Engineer: The target is a tetratricopeptide repeat protein from Clostridium, with this sequence: MGFLLNNDGENDFLLADTYSKDDIFWITLRGLISKGKIDEAEDMLFKEAEKNPSMEIYEIGEKMYSLLANKSEEELKKYNFSKEEIDLGLEDLKRLIDKHSL

The starting minibinder is: PPLSPAEKKAAKQAQMLKDMAILKAIMKRALAREDKDLKKFFKEKEGYIKGFIKDVLEEGSEEGKAEAKAVGALLKQAAEKYKAMQ

Here is the predicted structure of the unmutated complex.
């Protein structure tokens, strides 16, 4: 019963294929943000975007900056970050991805 | 209105469980299929994943802790296979 909720034989094989290194990457970024390591998360995002520019990486960046936008200005200041840097970071990321698409 | 402290804790625990379950599934696939790209990616992120496992073992739900232990065992397995490939 329990394995049928996650583990139809063919569906188990397909479910394993739905997850990718992008999911690992996102989980890692979210973990860094939850620890207040915002600069480290941003650095990792931009290094990956430089190495593997893609719409998928841009979408992950949007999710990361959305998490940051949900934090208070006070919490962001604690880690030397600001809500202004969210808009700037998203613009920089888009520029980086667009540059490599040309 | 904002979530209470108890609701924030429960939401964090639910996300921890989901994240550990996803990591477990991906790692099992990578080990079973000898997916070198995924194994390499796990190796590169090993330190962060270990830190996350520690957080879940300290703050996670009982189900989340069980998943974190499973991920830890798979991570150890992957590290041994990488060493053998050196």
């Amino acid at each position: 019963m329990g394995f049928l909720l996650n583990n139809d034989g063919e569906n188990d094989f397909l479910l394993a294929d739905t997850y990718s290194k992008d999911d690992i990457f996102w989980i890692t970024l979210r973990g860094l943000i939850s620890k207040g390591k915002i600069d480290e998360a941003e650095d990792m995002l931009f290094k990956e975007a430089e190495k593997n520019p893609s719409m998928e990486i841009y979408e992950i960046g949007e999710k990361m900056y959305s998490l940051l936008a949900n934090k208070s200005e006070e919490e962001l200041k604690k880690y030397n970050f600001s809500k202004e840097e969210i808009d700037l970071g998203l613009e920089d990321l888009k520029r980086l991805i667009d540059k490599h698409s040309l | 209105p904002p979530l209470s402290p108890a609701e924030k804790k429960a939401a964090k625990q639910a996300q921890m469980l989901k994240d550990m379950a996803i990591l477990k599934a991906i790692m099992k696939r990578a080990l079973a299929r000898e997916d070198k790209d995924l194994k390499k990616f796990f190796k590169e992120k090993e330190g962060y994943i270990k830190g996350f496992i520690k957080d879940v073992l300290e703050e996670g739900s009982e189900e989340g802790k069980a998943e974190a232990k499973a991920v830890g065992a798979l991570l150890k397995q992957a590290a041994e296979k990488y060493k053998a490939m050196q």

Analyst: All structures and binding effects here are computed predictions, not experimental measurements.

Engineer: What happens to binding when the binder carries Ile49→Tyr, in its second helix?

Analyst: Binding is predicted to deteriorate sharply. Ile49 only grazes the target's Ile24, and with tyrosine there is no reliable bound arrangement to inspect. The larger ring may not fit the space available. The starting design remains the running best.

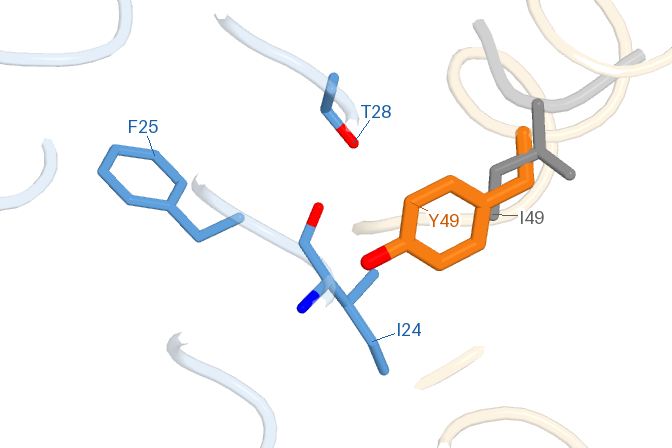
Ile49→Tyr overlaid on the earlier design's pose, with the old side chain gray, the new one orange, and target residues Ile24, Phe25 and Thr28 blue. These views use one predicted model apiece and draw its polar contacts as dashes; a bond that most other predictions lack is treated as absent in the text.

Engineer: Does Asp19→Val, in the first helix, reduce the binder's affinity?

Analyst: Yes, it greatly reduces the predicted affinity. Asp19 rests against the target's Ile27 and forms a salt bridge with its Arg30. Valine has no charge to pair with arginine, which may be why this design cannot be placed on the target with confidence. Asp19 stays.

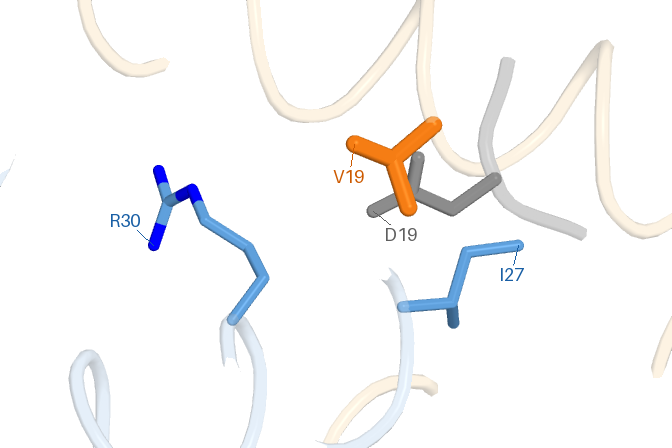
Asp19→Val with target residues Ile27 and Arg30.

Engineer: Is Phe41→Tyr + Lys45→Met, both in the second helix, harmful or helpful?

Analyst: Very helpful, according to the predictions. Phe41 touches the target's Lys21, Ile24 and Phe25, and tyrosine keeps the first two. Lys45 only skims the target's Phe25, Thr28 and Met44, whereas methionine settles against its Ile24 and Thr28. An uncharged, flexible chain plausibly suits this largely nonpolar patch better, though neither mutation can be credited alone. Both enter the running best.

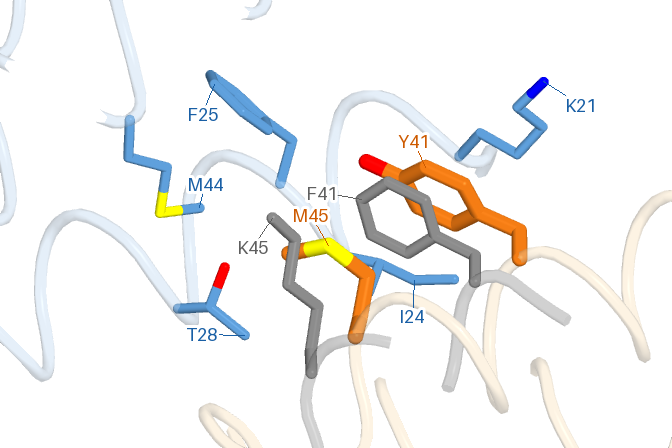
Phe41→Tyr + Lys45→Met with target residues Lys21, Ile24, Phe25, Thr28 and Met44.

Engineer: How would binding shift if the binder took on Ala32→Val?

Analyst: It is not expected to shift. At this spot at the end of the first helix, neither residue makes lasting contact with the target, so the added bulk seems to have nothing to engage. The running best keeps alanine.

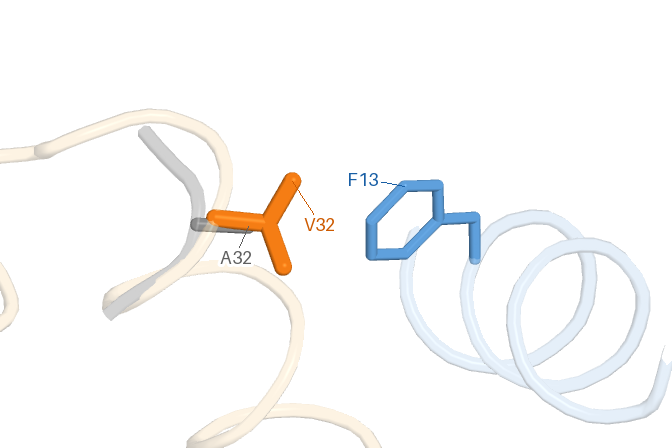
Ala32→Val with target residue Phe13.

Engineer: Should I expect Asp19→Gln to boost binding?

Analyst: No, expect a steep decline. Glutamine preserves the packing against the target's Ile27 but loses the salt bridge to its Arg30. Since a polar neutral residue and nonpolar valine both fare badly, the negative charge is probably what matters here. Asp19 is retained.

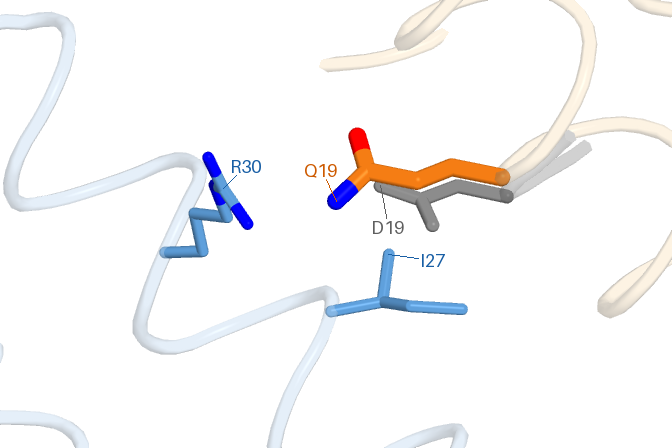
Asp19→Gln with target residues Ile27 and Arg30.

Engineer: Does Leu23→Phe, in the first helix, compromise recognition of the target?

Analyst: Yes, predicted recognition is severely compromised. Both side chains lie against the target's Ile24 and Ile27, and the binder's Ile26 even gains a contact with target Ser20, so the contacts do not explain the drop. Perhaps a rigid ring fits these branched side chains less well. Leu23 stays.

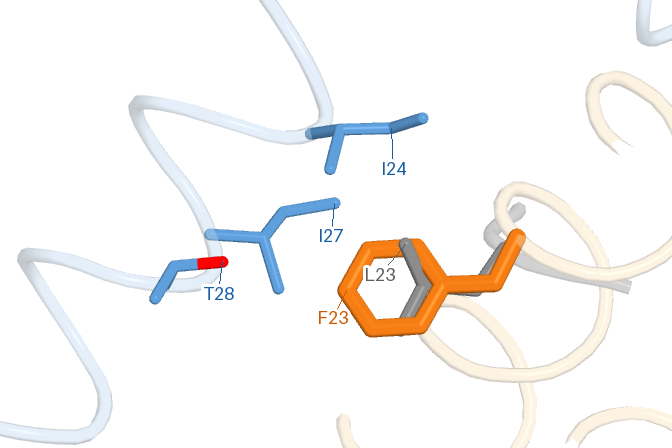
Leu23→Phe with target residues Ile24, Ile27 and Thr28.

Engineer: What happens to binding with Ile26→Phe, one turn further along?

Analyst: Modelled binding deteriorates. Ile26 sits against the target's Tyr19 and Ile24, while phenylalanine keeps Ile24 and trades Tyr19 for Ser20 and Lys21. Some contacts appear elsewhere, including a hydrogen bond from binder Tyr41 to the backbone of target Lys21. However, binder Arg33 loses its salt bridge to target Asp17, and binder Arg29 and Leu38 lose packing. The ring may be unsettling its neighbours, and the running best keeps Ile26.

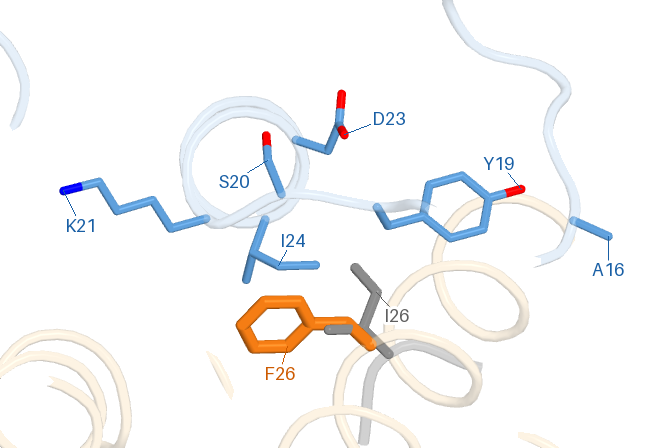
Ile26→Phe with target residues including Tyr19, Ser20, Lys21 and Ile24.

Engineer: Does Arg33→Glu, in the loop between the first two helices, reduce affinity?

Analyst: No, it leaves the computed affinity about as it is. The salt bridge to the target's Asp17 disappears, and glutamate finds no stable partner. That even a charge reversal is tolerated suggests this bridge contributes little. The running best is unchanged.

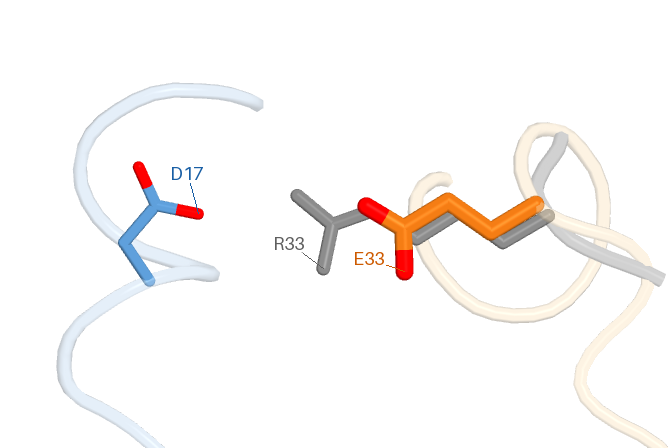
Arg33→Glu with target residue Asp17.

Engineer: Is Arg29→Gly + Met45→Leu harmful or helpful?

Analyst: Harmful, the predictions suggest. Arg29, in the first helix, leans on the target's Ala16 and hydrogen-bonds to the backbone of its Ala16 and Tyr19. Glycine does none of this, and also tends to destabilize helices. At binder position 45, methionine's packing against target Ile24 and Thr28 gives way to glancing contacts from leucine. Either mutation could be responsible, and neither is kept.

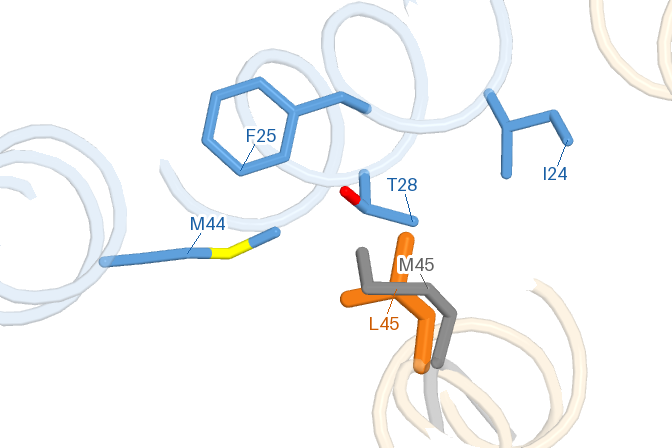
Met45→Leu with target residues Ile24, Phe25, Thr28 and Met44.

Engineer: How would binding shift with Ile22→Trp + Phe52→Ile, in the first and second helices respectively?

Analyst: It is predicted to weaken. Ile22 contacts the target's Tyr19 and Ile27, while tryptophan spreads across its Met1, Ser20, Asp23, Ile24 and Ile27. Binder position 52 touches target Ile27 either way. The binder moves on the target, making new contacts through its second helix while its Leu23 and Ile26 lose packing. Tryptophan's bulk may force that move, but the two mutations' effects cannot be separated. Both are dropped.

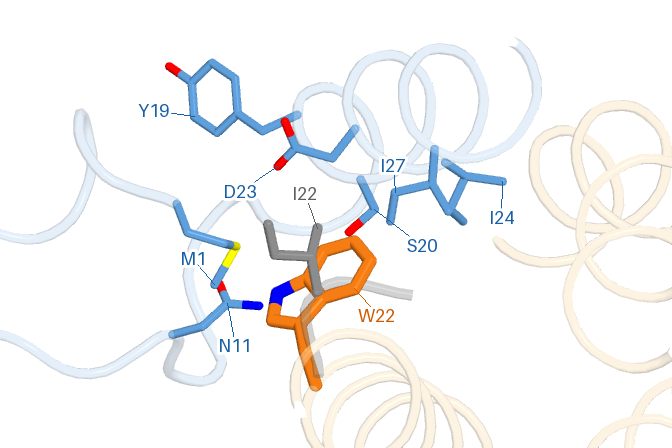
Ile22→Trp with target residues including Met1, Tyr19, Ser20, Asp23, Ile24 and Ile27.

Engineer: Should I expect Phe52→Tyr to boost binding?

Analyst: Yes, a boost is predicted. The ring stays against the target's Ile27 and now also reaches its Gly31. Glycine has no side chain and leaves room on a helix surface, which tyrosine's hydroxyl plausibly helps fill. Tyr52 joins the running best.

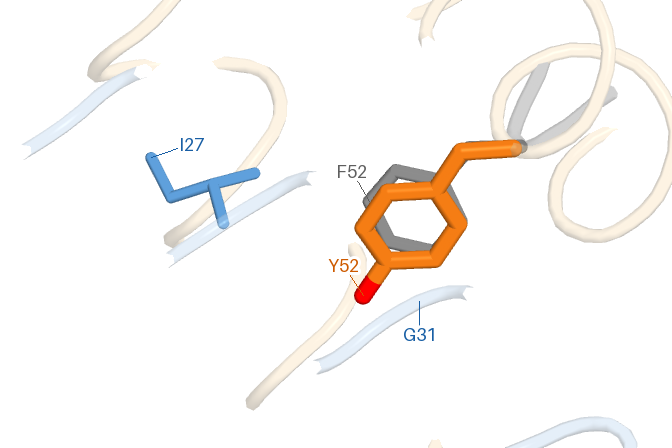
Phe52→Tyr with target residues Ile27 and Gly31.

Engineer: Does Asp55→Arg, in the second helix, compromise recognition?

Analyst: Yes, modelled recognition suffers. Asp55 forms a salt bridge with the target's Lys35. Arginine still touches that lysine and adds a hydrogen bond to target Ser34, but it puts like charges together, which probably outweighs the gain. Binder Arg29 and Arg33 also lose their packing against target Ala16 and Phe13, respectively. Asp55 stays.

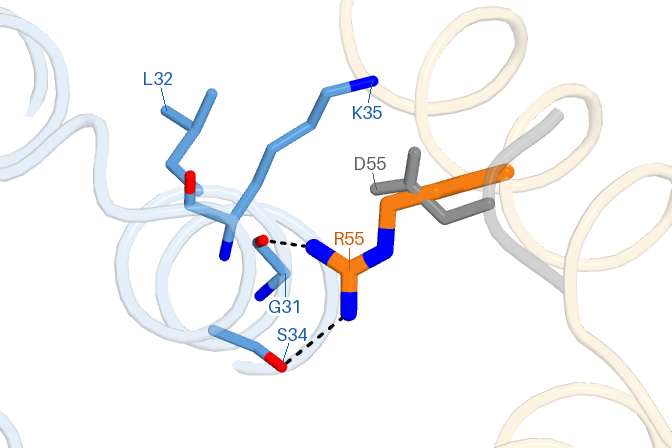
Asp55→Arg with target residues Gly31, Leu32, Ser34 and Lys35.

Engineer: What happens to binding when the binder carries Tyr41→Val?

Analyst: Binding is expected to deteriorate. Valine meets the same target residues, Lys21 and Ile24, so the contact partners alone offer no explanation. A short branched side chain may cover them less fully than a ring does. The running best keeps Tyr41.

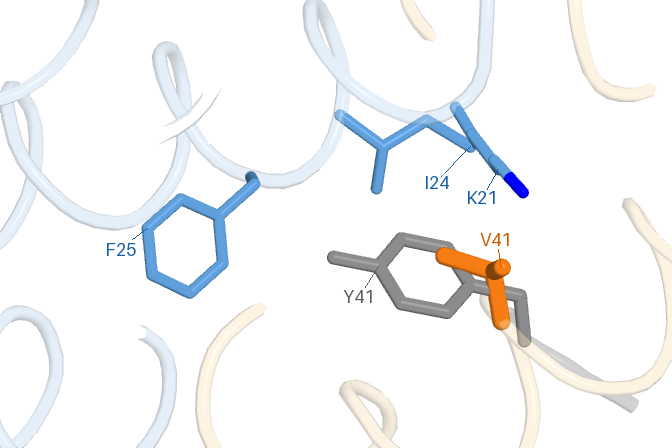
Tyr41→Val with target residues Lys21, Ile24 and Phe25.

Engineer: Does Arg29→Gln reduce the binder's affinity?

Analyst: No, predicted affinity holds about level. Glutamine still rests on the target's Ala16 but gives up the hydrogen bonds to the backbone of target Ala16 and Tyr19. Those bonds therefore look dispensable, and their loss alone is unlikely to explain the Arg29→Gly + Met45→Leu result. Arg29 remains in the running best.

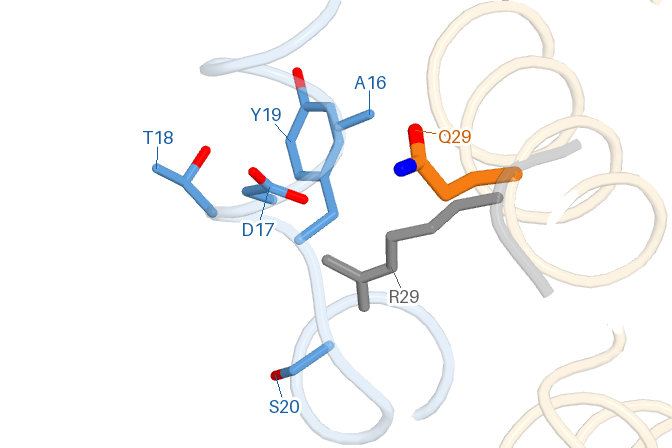
Arg29→Gln with target residues Ala16 through Ser20.

Engineer: Is Ile22→Val harmful or helpful?

Analyst: Neither, as far as the predictions show. The smaller side chain keeps the target's Ile27 and lets go of its Tyr19. Binder Arg29 also loses its hydrogen bond to that tyrosine's backbone, and binder Arg33 leaves target Phe13. These contacts appear to matter little, and Ile22 is retained.

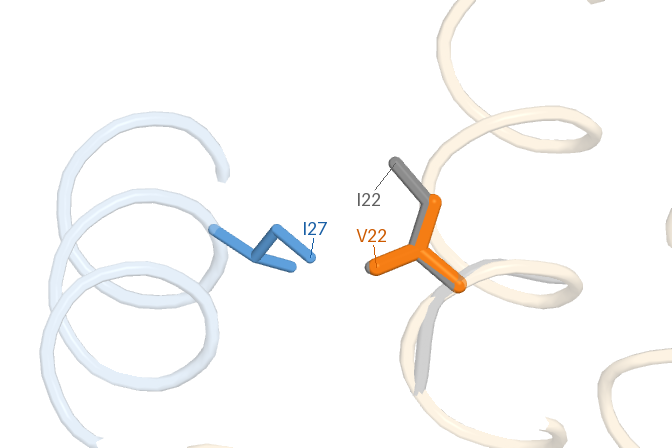
Ile22→Val with target residue Ile27, the old binder overlaid on the new pose.

Engineer: How would binding shift if the second helix took on Phe42→Ile?

Analyst: It is predicted to strengthen. Phe42 presses on the target's Ile24, whereas isoleucine only brushes it, and the binder's Ile49 now packs against that residue instead. Removing the ring may let the surfaces nest better, even though binder Met45 loses target Thr28 and binder Arg33 loses target Phe13. Ile42 is carried into the running best.

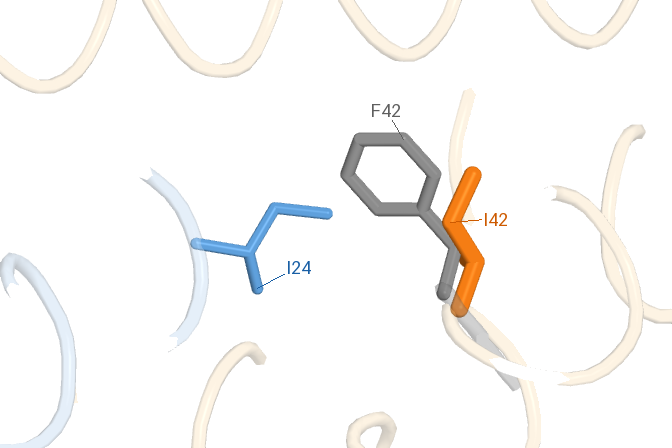
Phe42→Ile with target residue Ile24.

Engineer: Should I expect Ile22→Phe to boost binding?

Analyst: No, expect a decline. Phenylalanine keeps the target's Ile27 but exchanges its Tyr19 for Asp23, a charged and less suitable partner. Binder Ile26 and Arg29 also lose target Tyr19, though contacts form with target Ser20 and Thr28. With valine tolerated and the tryptophan design also faring worse, this position seems to prefer compact side chains. Ile22 stays.

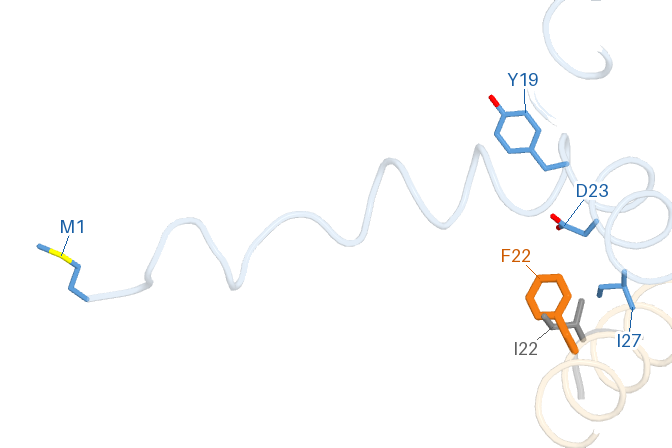
Ile22→Phe with target residues Met1, Tyr19, Asp23 and Ile27.

Engineer: Does Ile49→Ser compromise recognition of the target?

Analyst: Yes, predicted recognition is badly compromised. Serine replaces the packing against the target's Ile24 with a hydrogen bond to its Thr28. The binder repositions, and target Phe25 meets binder Tyr48 in place of Met45. Given that tyrosine also does poorly here, the site probably needs a medium-sized nonpolar residue. Ile49 is kept.

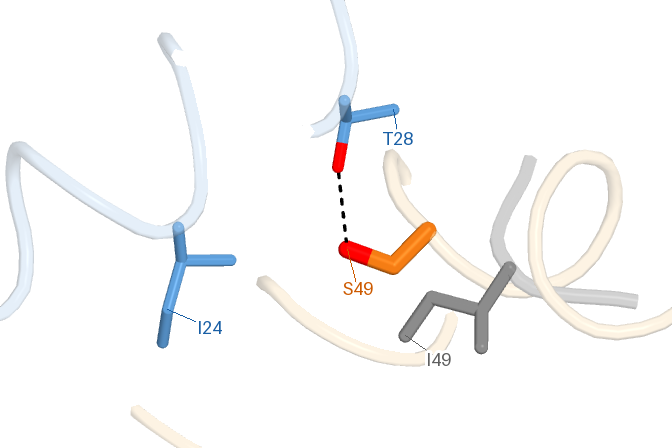
Ile49→Ser with target residues Ile24 and Thr28.

Engineer: Which design is best overall?

Analyst: The one with Phe41→Tyr + Phe42→Ile + Lys45→Met + Phe52→Tyr. It is predicted to bind far better than the start, with a confidently modelled interface. Its sequence is: PPLSPAEKKAAKQAQMLKDMAILKAIMKRALAREDKDLKKYIKEMEGYIKGYIKDVLEEGSEEGKAEAKAVGALLKQAAEKYKAMQ

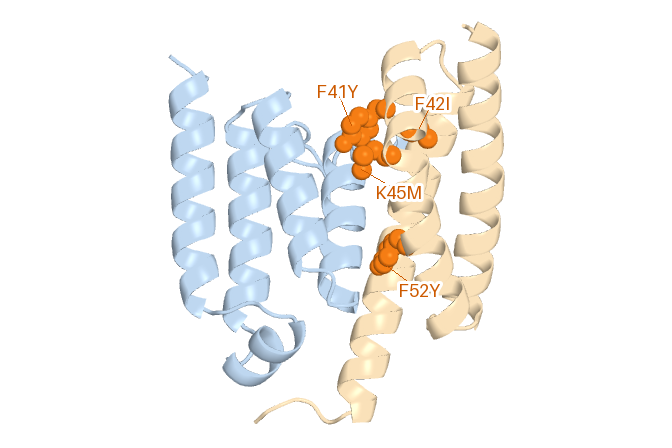
The whole final complex, with the target pale blue, the binder pale orange, and side chains that differ from the start as orange spheres.

Engineer: What does this target want from a binder?

Analyst: The predictions favor a closely fitted nonpolar surface around the target's Ile24 and Ile27. On the binder, that means isoleucine or valine at 22, leucine at 23, and isoleucine at 26, 42 and 49. They favor tyrosine at 52, reaching target Gly31, and a ring at 41 together with methionine at 45, although the gain from Tyr41 and Met45 is seen only as a pair. Binder Tyr48 covers target Thr28, Leu32 and Met44, but no design tests its importance.

They also favor acidic side chains at binder positions 19 and 55, facing the target's Arg30 and Lys35. By contrast, binder positions 29, 32 and 33 each accept a substitution with little predicted effect.

The things to avoid are neutralizing the binder's Asp19, reversing the charge at 55, putting aromatic rings at 22, 23, 26 or 49, and shrinking 41 to valine or 49 to serine. Several of those designs gain new contacts and still lose predicted affinity, so matching size and charge appears to matter more than touching more of the target.